A leucine near the end of the C-terminal helix marks the site studied here on a histone deacetylase domain-containing protein from Pseudomonadota. A 63-residue minibinder and its variants are ranked against this target. All structures and binding outcomes are computational estimates, and none has been measured.

Target sequence: MGFCIFNNVAVGATFLMEKYKMNKVAIIDFDVHHGNGTQDIFYNEKKVLYISSHQFPFYPGTGSEDETGKYNNILNIPLKAGTNSREFFASYNKVYDKLNEFKPEFILLSAGFDAHKNDPLANINLESKDYYTLTKEIIKIAKQVSGNKIVSILEGGYNLAAIQESAKYHVEALLEA

Starting binder: NKVLHMAILLDGEIWLGLVLELSDIDPSDYDDVRVGETSDGEPLVLVRVSTRQQILDALRAVQ

This is the structural model for those sequences.
Amino acid sequence: MGFCIFNNVAVGATFLMEKYKMNKVAIIDFDVHHGNGTQDIFYNEKKVLYISSHQFPFYPGTGSEDETGKYNNILNIPLKAGTNSREFFASYNKVYDKLNEFKPEFILLSAGFDAHKNDPLANINLESKDYYTLTKEIIKIAKQVSGNKIVSILEGGYNLAAIQESAKYHVEALLEA
Amino acid sequence: NKVLHMAILLDGEIWLGLVLELSDIDPSDYDDVRVGETSDGEPLVLVRVSTRQQILDALRAVQ
Repeated sequence: MGFCIFNNVAVGATFLMEKYKMNKVAIIDFDVHHGNGTQDIFYNEKKVLYISSHQFPFYPGTGSEDETGKYNNILNIPLKAGTNSREFFASYNKVYDKLNEFKPEFILLSAGFDAHKNDPLANINLESKDYYTLTKEIIKIAKQVSGNKIVSILEGGYNLAAIQESAKYHVEALLEA
Repeated sequence: NKVLHMAILLDGEIWLGLVLELSDIDPSDYDDVRVGETSDGEPLVLVRVSTRQQILDALRAVQ
């Protein structure tokens, strides 16, 4: 009973603010789609930093850089179709800068693995081991600012062989923290 | 449907949240095991892991 069971990152952030009285929670959403629902929930919430990297333009049509939130607490990183690993990680420097400024007490990951080059619907070209690298970089910051408190929620609950390698790398990076 | 639902890094410990029944795993394969439910009432088994082999065992359990 000591673990709170989160169905999604919005529930998790709300719980951390209400039950644990946290004042600074970060959500990093690296699913290839913009998390417009999560952004909408926290658009006017200064205690939550919502960060999304996503293909743009793409479904659902939101997530431009000018959607910054009432308290500059939304960071959208639109990725052009064809974005490769090098370009993706270059774009994430602003994520790391924002996390260092915000100094979250807790980090929630909305983990989707559909920015992989083999994804049938999207056009972002990450490789499976890029999810290891991404996770290690986030952990590096979490150690410095939040006491290494991370919960990753694997949205969609993937069990397809094509995605399992990316999920494995993501979880292996967490182990090495 | 069995899935890896969540991964928790907290206080130097790693826990994996698996949507499956407790009978689907051997608890002795892991450092610790806790049971719970998702908010939708699905059975959730939390396993504490410290090795790569334990991660692989968890991923196999949800295949």

The binder's first strand pairs with the target backbone, H5 with target L154, A7 with S152 and L9 with I150. Its helix lies against target K168, V171, E172 and that leucine, L175. Mutations always refer to the binder. Each variant is built on and compared with the reference, the best design so far.

V49I enlarges a valine in strand 4 that only grazes target L175. In our computational screen, it is predicted to strengthen binding greatly. I49 now packs against L175, suggesting that the extra methyl group closes a hydrophobic gap. Binder M6 and I55 also gain contacts with target I153 and K168, respectively. This variant becomes the reference.

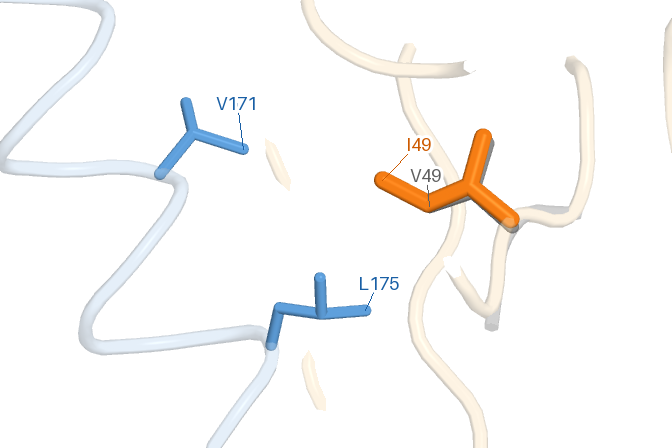
V49I beside target V171 and L175, with the old side chain gray, the new one orange and target residues blue. Each close-up shows one of several predicted models, with close polar atoms joined by dashes; the text goes by what most predictions agree on, which may be fewer bonds.

I8Y+S50I changes a strand 1 isoleucine resting on target V151 and a loop serine at the fringe of target L175. Taken as a pair, the mutations appear to strongly disfavor predicted binding. The binder can no longer be placed reliably. Tyrosine may be too bulky beside V151, but either mutation could be responsible.

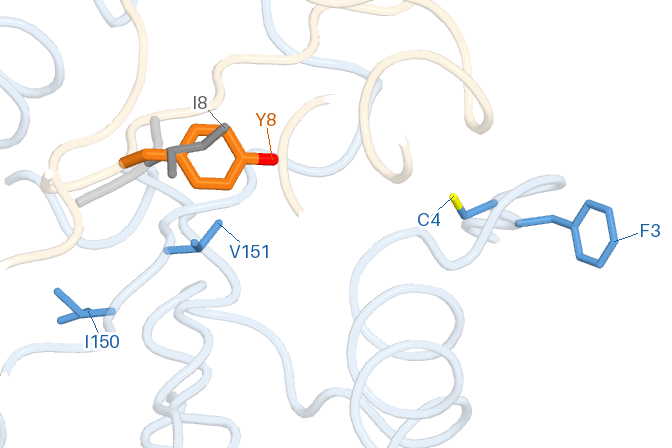
I8Y with target F3, C4, I150 and V151.

L9F+R52M replaces a strand 1 leucine nestled among target N148, I150, L174 and A177, and a helix arginine that forms salt bridges with target E172 and E176. Under these mutations, predicted affinity drops sharply. F9 keeps its backbone hydrogen bond but packs only against A177, while M52 touches E172 without charge pairing. Both losses plausibly contribute.

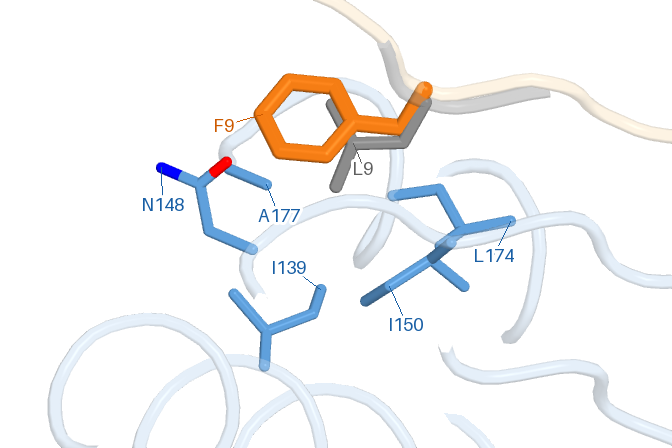
L9F with target N148, I150, L174 and A177.

I14R+L46F alters a strand 2 contact with target L174 and L175 and a strand 4 contact with target F3. Its computed affinity is greatly diminished versus the reference. No dependable pose emerges. A charge on the hydrophobic leucine pair is a likely cost, although I14R is not tested alone.

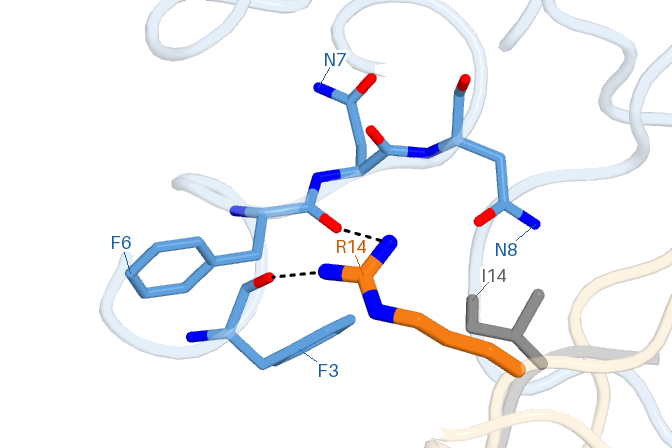
I14R with target F3, F6, N7 and N8, the reference binder overlaid on the variant's pose.

K2R+T51I changes two loop residues that brush target N159 and L175, respectively. The screen predicts much weaker binding. The binder's placement becomes uncertain, which such marginal contacts do not explain.

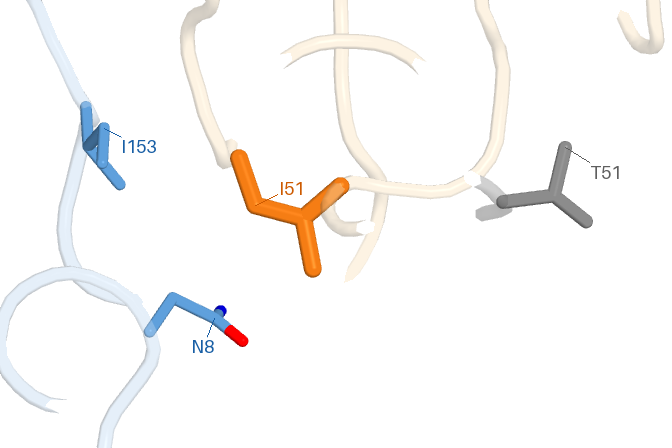
T51I with target N8 and I153, the reference binder overlaid on the variant's pose.

V62E puts an acid in place of a helix valine that scarcely reaches target N159. Taken on its own, it appears to disfavor binding heavily in the model. No pose is well supported. With so little target contact to lose, the cause may lie in the binder's own packing.

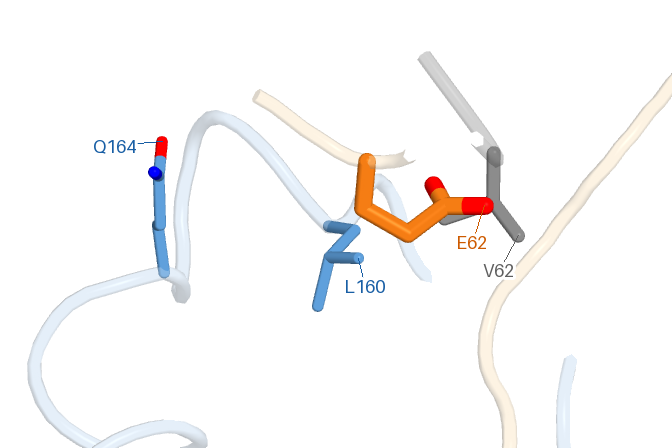
V62E with target L160 and Q164.

W15I+T51I replaces the strand 2 tryptophan lying against target F3 and the loop threonine skirting target L175. Under this pair, expected affinity falls steeply, and the binding mode is unresolved. Losing an aromatic contact may matter, but T51I is shared with another poorly ranked variant and is also suspect.

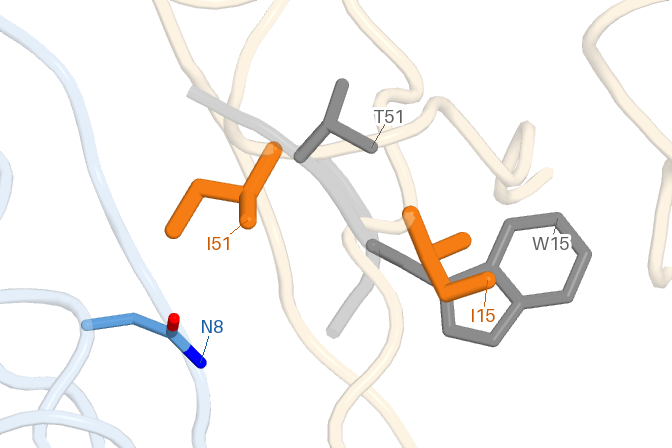
W15I+T51I with target N8, the reference binder overlaid on the variant's pose.

V3R+L56D changes a strand 1 valine touching target G157 and a helix leucine leaning on target K168. Modelled affinity is greatly improved over the reference, and both mutations are carried forward. D56 forms a salt bridge with K168, whereas R3 only grazes target Y158. Binder R34 and I55 lose their contacts with target F3 and K168, respectively. The new charge pair is a plausible source of the gain, though neither mutation is isolated.

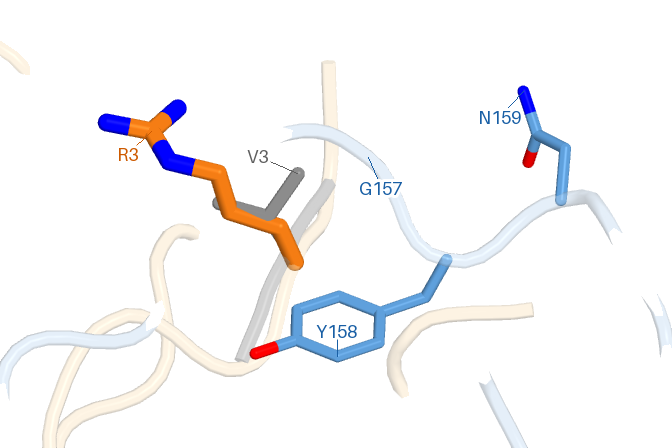
V3R with target G157, Y158 and N159.

L9I+L46H alters the leucine packed against target N148, I150 and A177, and a strand 4 leucine with no consistent target contact in this reference. In the screen, it is predicted to weaken binding severely. I9 keeps I150 but trades N148 and A177 for target L174, and H46 meets target F3. Hydrogen bonds from binder H5 to the target F6 backbone and from the binder S39 backbone to target N7 disappear, suggesting a disturbance beyond the mutated sites.

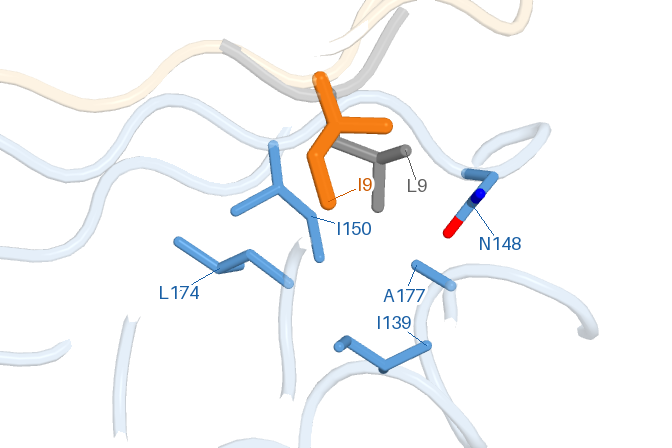
L9I with target N148, I150, L174 and A177.

I14M+L44P exchanges the isoleucine on target L174 and L175 and a strand 4 leucine that currently lacks a stable target contact. Taken together, the mutations appear binding-neutral in the model, and the reference stands. M14 retains both leucine contacts and P44 touches target I5. Binder L16 loses target V171, and binder S39 loses its backbone hydrogen bond to target N7. Methionine seems tolerated, although gains and losses may cancel.

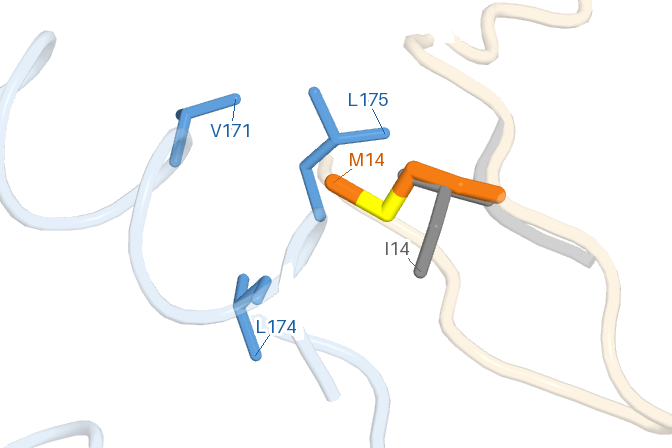
I14M with target V171, L174 and L175.

M6E+I55L changes a strand 1 methionine against target I153 and a helix isoleucine spanning target V171, E172 and L175. Under these mutations, predicted affinity goes down. E6 keeps I153 and adds a hydrogen bond to the target F6 backbone, but L55 no longer reaches L175. The lost packing, or the cost of partly burying a carboxylate, may outweigh the new bond.

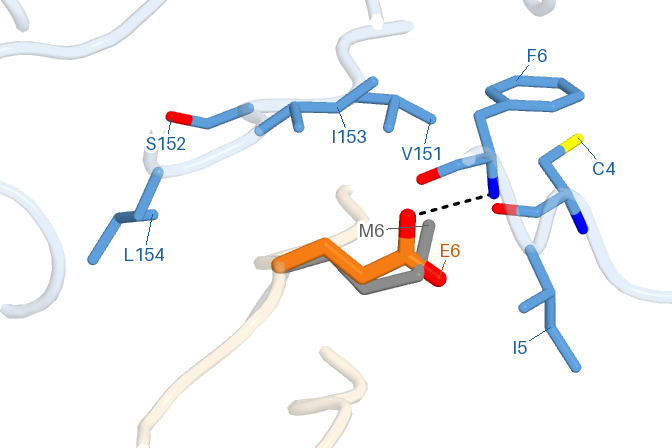
M6E with target I5, F6, I153 and their neighbors.

A7W+I55R replaces the alanine whose backbone pairs with target S152, along with the same helix isoleucine. Computed affinity is far below that of the reference. W7 keeps the pairing and contacts target F113, S152, L154, H170, V171 and L174. R55 forms a salt bridge with target E172 but sits near the like charge of target K168, and binder D11 gains a salt bridge with target K149. Crowding or repulsion may offset these added contacts.

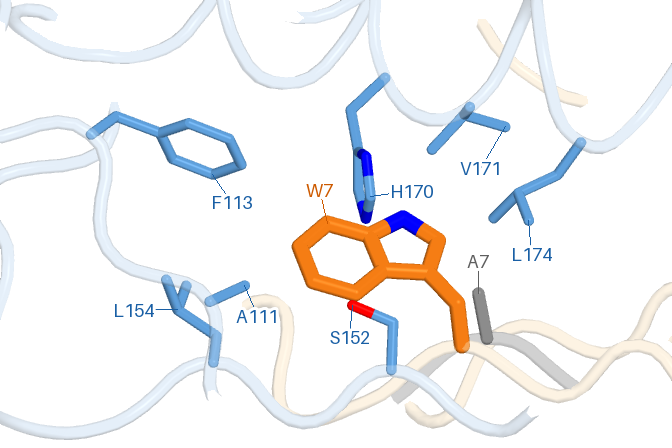
A7W with target F113, S152, L154, H170, V171 and L174.

I49R substitutes arginine for the strand 4 isoleucine packed against target L175. Our screen predicts a large loss of binding, with no reliable placement of the binder. Together with V49I, this suggests that the position needs a well-fitted nonpolar side chain.

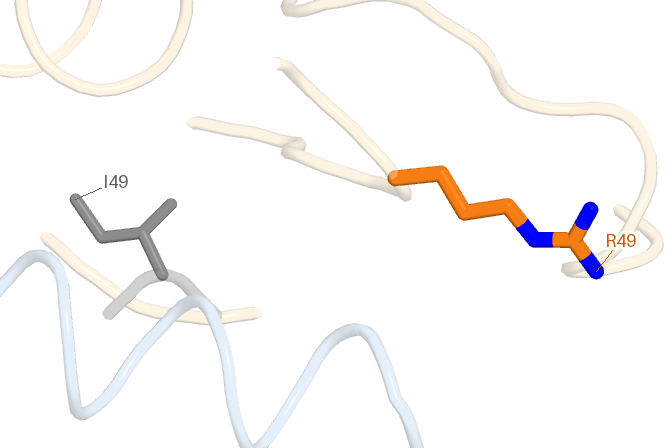
I49R, with the reference binder overlaid on the variant's pose.

S50L changes the loop serine at the edge of target L175. On its own, it appears to strongly disfavor predicted binding, and the pose is uncertain. As the variant containing S50I fares similarly, a small polar residue may be needed to shape the loop leading into the helix.

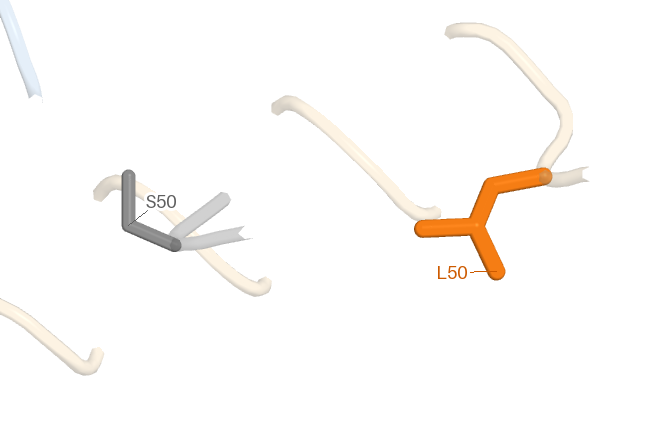
S50L, with the reference binder overlaid on the variant's pose.

H5V+A7Y alters two strand 1 residues paired with target L154 and S152. H5 also touches target N7 and hydrogen-bonds to the target F6 backbone. Under this pair, modelled affinity declines sharply, and no convincing complex is obtained. Valine cannot make the side-chain hydrogen bond, and tyrosine, like tryptophan, may be too large at position 7.

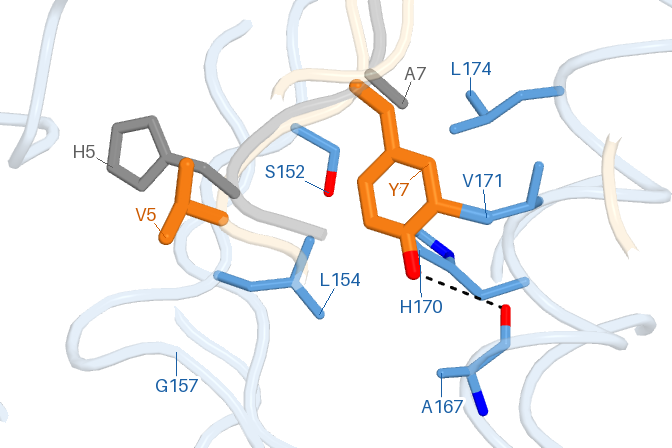
H5V+A7Y with target S152, L154, H170, V171 and their neighbors.

I14V+S39M shortens the isoleucine on target L174 and L175 and replaces a loop serine hydrogen-bonded to target N7. Predicted affinity is improved over the reference, and both mutations are kept. V14 holds only L175. M39 gives up the side-chain hydrogen bond, retains the backbone one and packs against target N7 and V11, while binder I55 regains target K168. The added packing may explain the gain, but the two mutations are not separated.

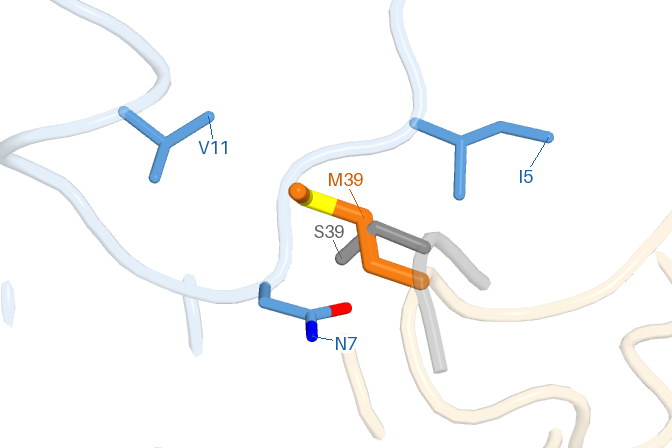
S39M with target I5, N7 and V11.

The best design is V3R+I14V+S39M+V49I+L56D, which is predicted to bind far better than the start and has a confidently modelled interface.

Final binder: NKRLHMAILLDGEVWLGLVLELSDIDPSDYDDVRVGETMDGEPLVLVRISTRQQIDDALRAVQ

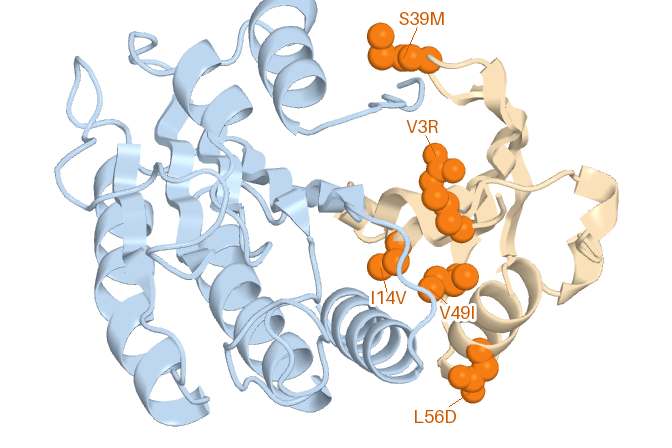
The final complex, with the target pale blue, the binder pale orange and side chains that differ from the start shown as orange spheres.

The predictions favor a binder whose first strand pairs with target I150, S152 and L154, with histidine at position 5, a small residue at 7 and leucine at 9. Around target L175 they favor nonpolar side chains, namely isoleucine at binder positions 49 and 55 and valine, isoleucine or methionine at 14. The target helix's charges are best met by opposite ones, binder D56 for target K168 and binder R52 for target E172 and E176. In the best design, binder I8, W15 and L46 also cover target F3, and binder M39 reaches target N7 and V11.

The predictions disfavor arginine at binder position 49, leucine at 50 and glutamate at 62, so even residues with little target contact cannot be changed freely. On the weaker evidence of paired mutations, they also argue against aromatics at 7, substitutes for L9, arginine at 14 or 55, and isoleucine at 51.